The starting design is an antibody Fv, a pair of heavy-chain and light-chain variable domains, modelled against a dinitrogenase iron-molybdenum cofactor biosynthesis protein from Malaciobacter. All structures and effects described here are computed predictions, and real binding may differ.

Target: MKIVFTAINKSEDSLIDSRFGRASVLVVYDEDTKTKEFISNDESEGMSQGAGLQTAQKVLKINPDMIIIANAIGYKTLDVIKQTDIKVYIGAIDMTIDEAYKAFKNNKLKLQN

Starting design: VH: EVQLQQSGPVLVKPGASVKISCKASGYTFTGHYMHWVRQSNGKSLEWIGRIDPRNGGTSYKHNFKDKASLTVDKSSSTAYMELHSLTSEDSAVYYCARGLLKYWGQGTTLTVSS VL: QAVVTQESALTTSPGETVTLTCRSSTGAITLTVLANWVQEKPDHLFTGLIAGTSYRVPGVPARFSGSLIGDKAALTITGAQTEDEAIYFCALLHNYHFVFGGGTKLTVL

Residues are numbered sequentially along each chain, not by an antibody numbering scheme. The light chain lies across a helical surface that includes target L53, Q57, L60, V80 and Q83. The heavy chain reaches the adjoining loop at target T84 and D85, and both chains hydrogen-bond to target N63.

## Light-chain Y96G

Light-chain Y96, in CDR-L3, rests against target D79, K82 and Q83, hydrogen-bonding to D79 and, through its backbone, to Q83. Replacing it with glycine greatly decreases predicted affinity relative to the starting design. No reliable pose emerges. Glycine removes the ring and makes the loop more flexible, and either change could undermine this contact.

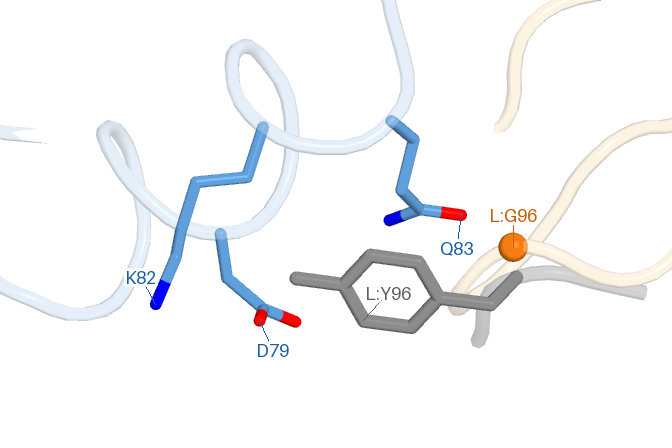
Light-chain Y96G is laid onto the earlier pose beside target D79, K82 and Q83, with the old side chain gray, the new residue orange and the target blue. Here and below, any dashes link polar atoms that lie close in one sampled model; the text counts only contacts that most of the models share.

## Heavy-chain H32Y with light-chain Y96G

Heavy-chain H32 packs against target D85 and hydrogen-bonds to it. Adding H32Y together with light-chain Y96G is expected to make binding much weaker. The model again cannot place the binder confidently. Y96G does this alone, so we learn only that H32Y fails to rescue it.

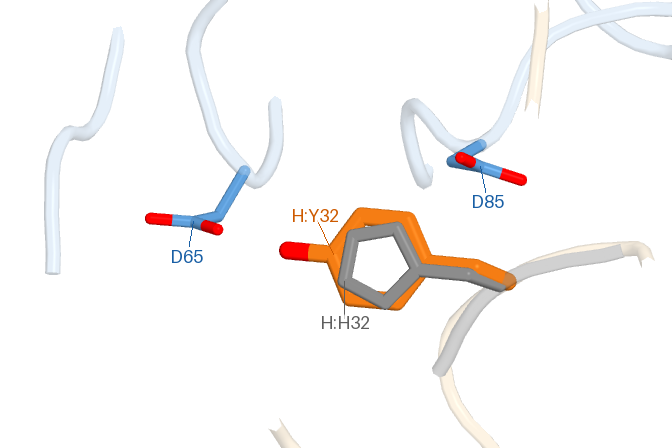
Heavy-chain H32Y is laid onto the earlier pose near target D65 and D85.

## Light-chain T32A

Light-chain T32 sits against target L53 and V80. Its replacement by alanine appears inconsequential for predicted binding. Alanine only grazes target V80, which suggests that the threonine's packing contributes little. The starting design is kept.

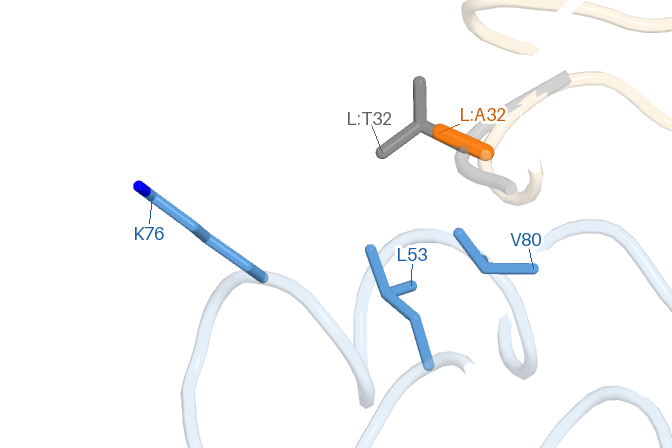
Light-chain T32A is shown with target L53, K76 and V80.

## Heavy-chain L100Y with light-chain G52F

Heavy-chain L100 brushes target Q83 and T84, while light-chain G52 brushes target Q57 and L60. Placing aromatic rings at both positions is predicted to destabilize the complex severely. No dependable pose is found. Light contact need not mean spare room, and either ring may crowd the interface.

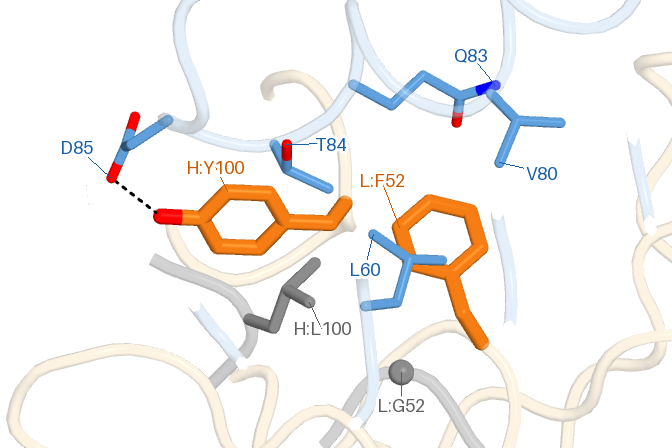
Light-chain G52F and heavy-chain L100Y are shown with target L60, V80, Q83, T84 and D85.

## Heavy-chain R54K and G99S

Heavy-chain R54 has glancing contact with target K87 and L111, as heavy-chain G99 does with target D85. The variant carrying R54K and G99S is predicted to bind more favorably than the starting design.

The new lysine makes no steady target contact, but the serine hydrogen-bonds to target D85, and neighboring heavy-chain L100 now packs against target T84. A small hydroxyl donor suits a carboxylate, making serine the more plausible contributor, although the replacements are not separated. Both are carried forward.

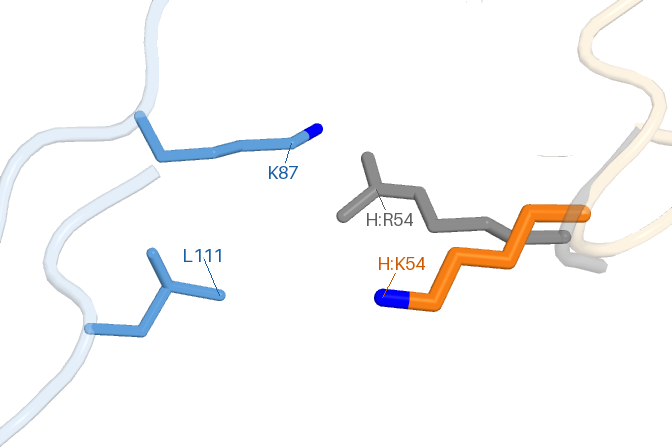
Heavy-chain R54K is shown with target K87 and L111.

## Light-chain N95R

Light-chain N95 hydrogen-bonds to target Q83 through its backbone. With arginine here, predicted affinity roughly matches that of the best design so far. The arginine only skims target D79 and Q83, forming no salt bridge, and light-chain Y96 loses its bond to D79. Neither lost bond seems essential, and the variant is set aside.

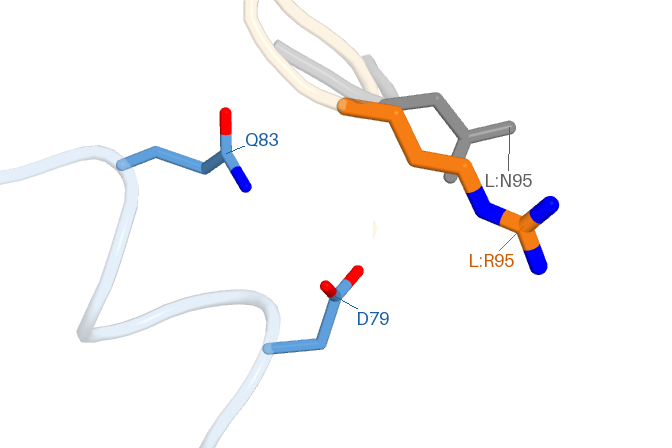
Light-chain N95R is shown with target D79 and Q83.

## Heavy-chain G31H with light-chain Y96L

Heavy-chain G31 lies just within reach of target D85, and light-chain Y96 spans target D79, K82 and Q83. Introducing histidine and leucine, respectively, is expected to weaken binding.

Histidine makes little more contact than glycine. Leucine keeps the packing and backbone bond at target Q83 but loses D79 and K82, while light-chain T32 gives up a contact with target K76. Leucine may cover too little of the helix, though the histidine could share responsibility.

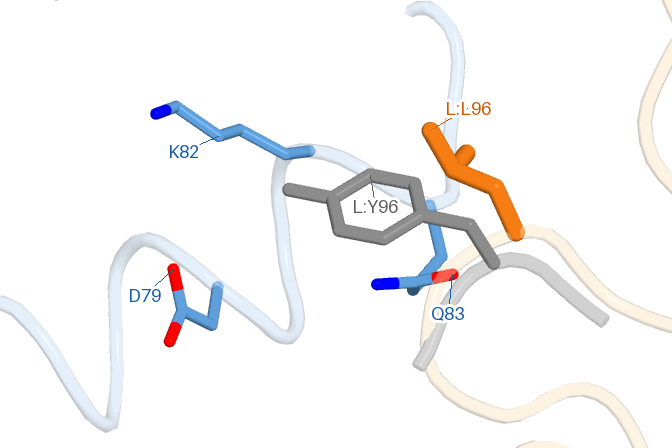
Light-chain Y96L is shown with target D79, K82 and Q83.

## Light-chain L31P

Light-chain L31 packs against target L53, Q54 and Q57, with a backbone hydrogen bond to Q57. Proline here appears highly detrimental to predicted binding.

The backbone bond survives, but the packing disappears, as do the contacts of light-chain T32 with target K76 and light-chain Y55 with target K61. Heavy-chain R98 and K102 gain salt bridges to target D85, suggesting a shifted pose. These charge pairs apparently cannot repay the loss of leucine's nonpolar surface or any strain from proline.

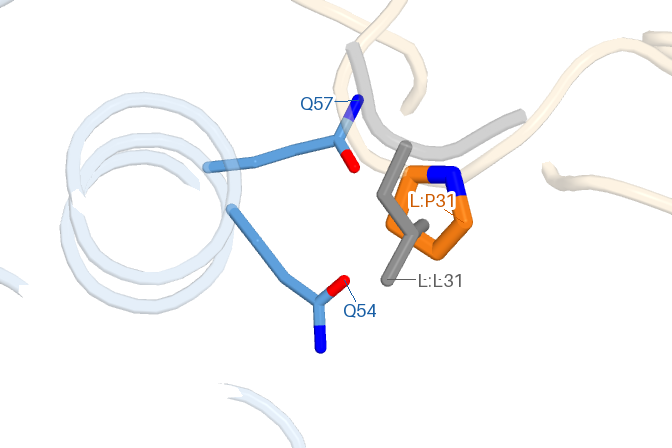
Light-chain L31P is shown with target Q54 and Q57, with the old binder laid onto the new pose.

## Heavy-chain S99G with light-chain Y96P

This variant returns heavy-chain S99, a hydrogen-bond partner of target D85, to glycine and puts proline in place of light-chain Y96 at target D79, K82 and Q83. The pair is expected to destabilize the complex greatly, and no trustworthy pose results. Because the starting design docks with glycine at heavy-chain 99, suspicion falls mainly on proline, which removes the aromatic ring and constrains the backbone.

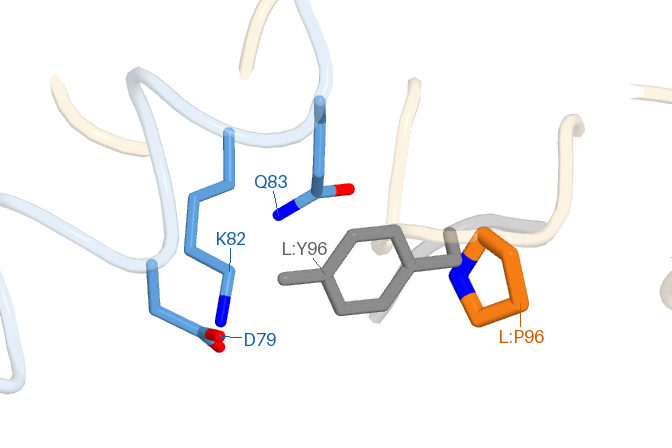
Light-chain Y96P is laid onto the earlier pose beside target D79, K82 and Q83.

## Light-chain Y55D and Y96Q

Light-chain Y55 lies against target K61 and N63 and hydrogen-bonds to N63. Here it becomes aspartate, while light-chain Y96, on target D79, K82 and Q83, becomes glutamine. This variant is predicted to bind far less favorably than the best design so far, and its position is uncertain. Smaller polar groups probably cannot replace the broad tyrosine surfaces, but the cost cannot be divided between the two sites.

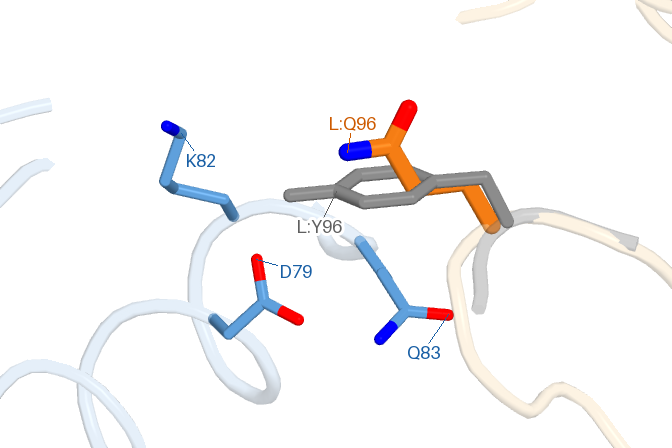
Light-chain Y96Q is laid onto the earlier pose beside target D79, K82 and Q83.

## Light-chain H94Y and Y96G

Light-chain H94 only grazes target Q83. Combining H94Y with Y96G, which strips the ring from target D79, K82 and Q83, sharply decreases predicted affinity. There is no convincing pose. A tyrosine two positions earlier in the loop does not seem to stand in for the one removed.

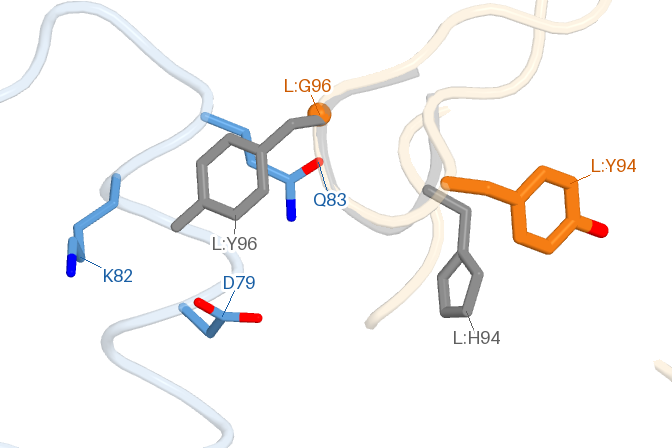
Light-chain Y96G and H94Y are laid onto the earlier pose beside target D79, K82 and Q83.

## Heavy-chain H32K and Y33E

Heavy-chain H32 hydrogen-bonds to target D85, and heavy-chain Y33 to the backbone of target K82. Changing them to lysine and glutamate, respectively, is expected to make little difference to binding. Lysine packs against target D85 without a hydrogen bond, and glutamate scarcely reaches it. The site may be tolerant, or opposing effects may cancel. Neither replacement is kept.

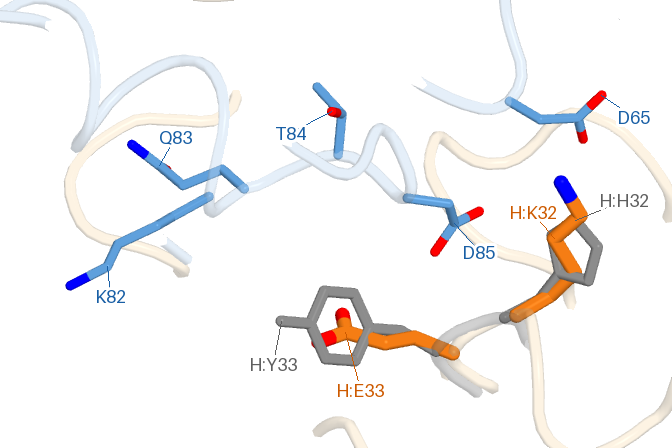
Heavy-chain H32K and Y33E are shown with target D65, K82, Q83, T84 and D85.

## Heavy-chain Y33Q

Heavy-chain Y33, with its bond to the backbone of target K82, now changes alone, to glutamine. The replacement appears beneficial to predicted binding.

Glutamine gives up that bond, and its own backbone hydrogen-bonds to target D85. Light-chain Y96 loses its bond to target D79. A slimmer, neutral side chain may let the heavy-chain loop settle better against the target. Y33Q is carried forward.

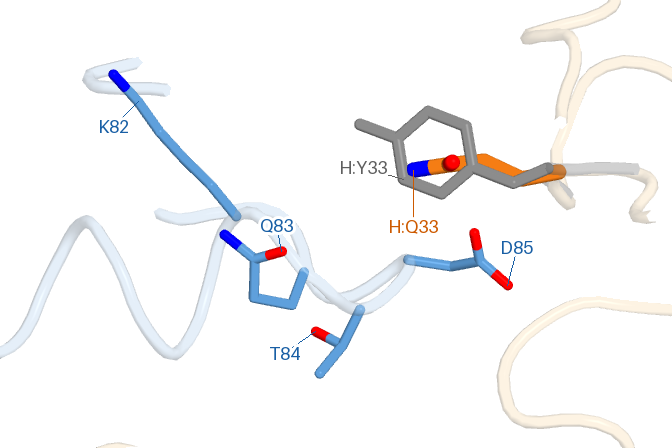
Heavy-chain Y33Q is shown with target K82, Q83, T84 and D85.

## Light-chain T32A and Y96F

In the best design so far, light-chain T32 touches target L53 and K76, and light-chain Y96 packs against target K82 and Q83. T32A with Y96F leaves the modelled stability of the complex about unchanged.

Alanine makes only faint contact with target L53 and V80, while phenylalanine preserves the tyrosine's packing and backbone bond to Q83. Since T32A alone was neutral earlier, the ring at light-chain 96 probably matters more than its hydroxyl. The variant is not adopted.

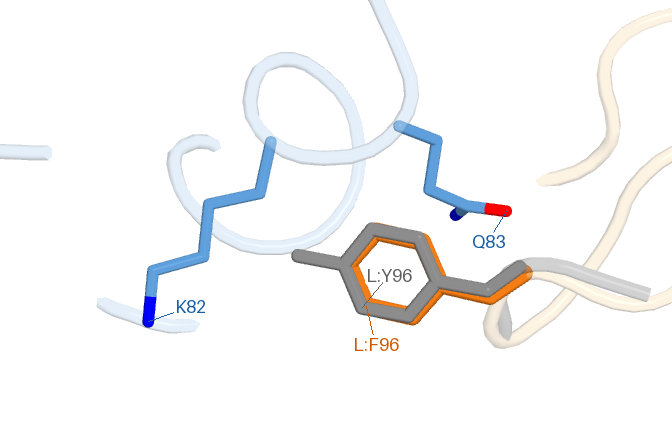
Light-chain Y96F is shown with target K82 and Q83.

## Heavy-chain Q33Y with light-chain V33I

Heavy-chain Q33, whose backbone bonds to target D85, reverts to tyrosine, and light-chain V33, which has no steady target contact, becomes isoleucine. This variant is predicted to bind less favorably than the best design so far.

The tyrosine only brushes target K82, T84 and D85, and isoleucine makes no lasting contact. Light-chain Y96 regains its bond to target D79, while light-chain T32 loses target K76. The decline fits the earlier preference for glutamine, although V33I may contribute.

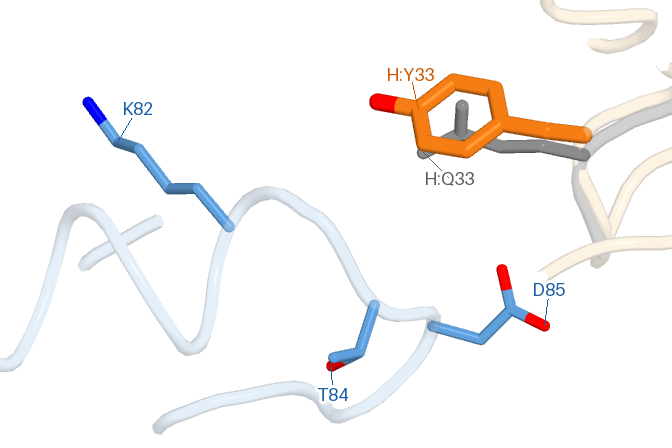
Heavy-chain Q33Y is shown with target K82, T84 and D85.

## Heavy-chain G31N

Heavy-chain G31 has marginal contact with target D85. With asparagine in its place, predicted affinity is about level with the best design so far. The contact remains marginal, so the added amide seems to find no partner. Glycine stays.

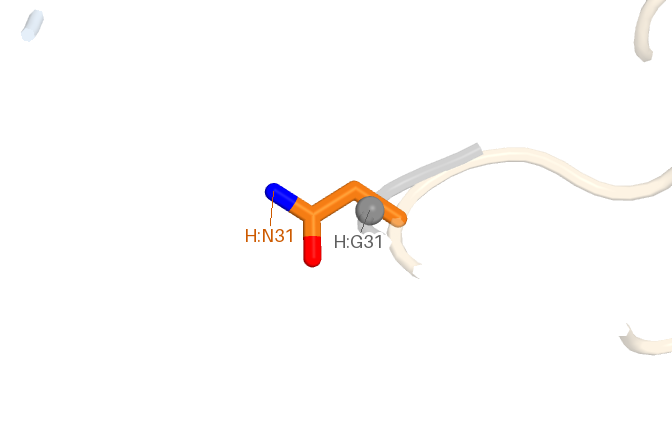
Heavy-chain G31N is shown with no target residue close enough to draw.

## Heavy-chain Q33N with light-chain Y96F

Heavy-chain Q33, bonded through its backbone to target D85, is shortened to asparagine, and light-chain Y96, on target K82 and Q83, becomes phenylalanine. Predicted binding is essentially no different.

Phenylalanine again keeps the tyrosine's contacts. Asparagine only grazes target D85, and heavy-chain K54 comes near the like-charged target K87. Modest amide size may therefore matter more at heavy-chain 33 than the particular backbone bond. The pair is not retained.

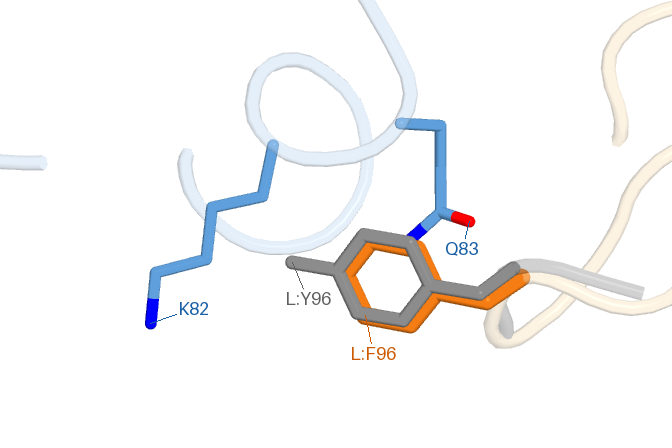
Light-chain Y96F is shown with target K82 and Q83.

## Heavy-chain G31N and D52K

Heavy-chain G31 is at the fringe of target D85, and heavy-chain D52 has no steady target contact. G31N with D52K appears beneficial to predicted binding, and both are kept.

Asparagine still only brushes target D85, and the new lysine makes no stable contact. Light-chain Y96 recovers its bond to target D79, while heavy-chain K54 approaches target K87, a normally unfavorable pairing. G31N alone was neutral, which points to D52K or the combination. The contacts do not clearly explain the gain.

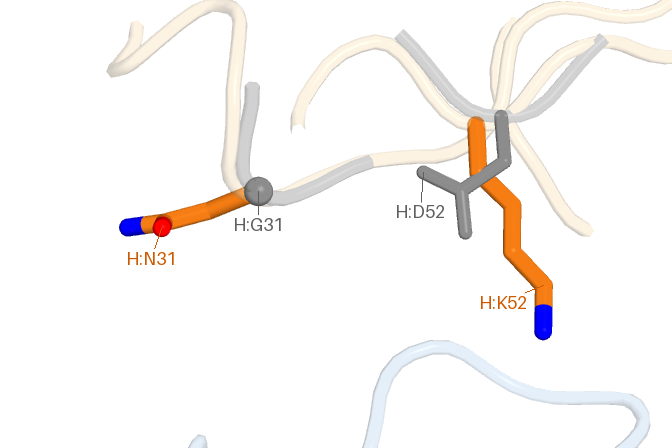
Heavy-chain G31N and D52K are shown with no target residue close enough to draw.

## The resulting design

This variant is the best overall, with a confidently modelled interface and far better predicted binding than the start. It carries heavy-chain G31N, Y33Q, D52K, R54K and G99S, and its light chain is unchanged.

Final design: VH: EVQLQQSGPVLVKPGASVKISCKASGYTFTNHQMHWVRQSNGKSLEWIGRIKPKNGGTSYKHNFKDKASLTVDKSSSTAYMELHSLTSEDSAVYYCARSLLKYWGQGTTLTVSS VL: QAVVTQESALTTSPGETVTLTCRSSTGAITLTVLANWVQEKPDHLFTGLIAGTSYRVPGVPARFSGSLIGDKAALTITGAQTEDEAIYFCALLHNYHFVFGGGTKLTVL

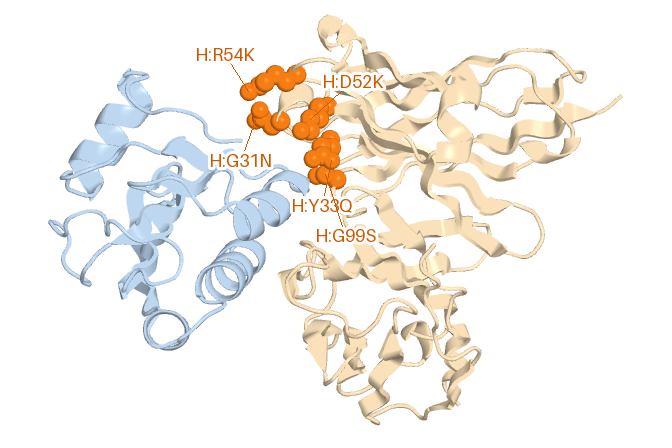
The whole final complex is shown with the target pale blue, the binder pale orange and the side chains that differ from the start as orange spheres.

## What the predictions favor

On the target's helices, the predictions favor packing: an aromatic ring at light-chain 96, tyrosine or phenylalanine, against target K82 and Q83, and leucine at light-chain 31 against target L53 and Q57. Light-chain L34 on target L60 and V80, and light-chain Y55 on target K61 and N63, extend this surface, though neither is tested alone. Light-chain 32 and 95 tolerate the replacements tried.

At target T84 and D85, the favored design offers compact polar residues: serine at heavy-chain 99 and glutamine at heavy-chain 33, alongside the original H32. Lysine at heavy-chain 52 accompanies a further predicted gain without a direct contact.

The predictions argue against losing the ring at light-chain 96, placing proline at light-chain 31, or putting bulky rings at heavy-chain 100 and light-chain 52 together.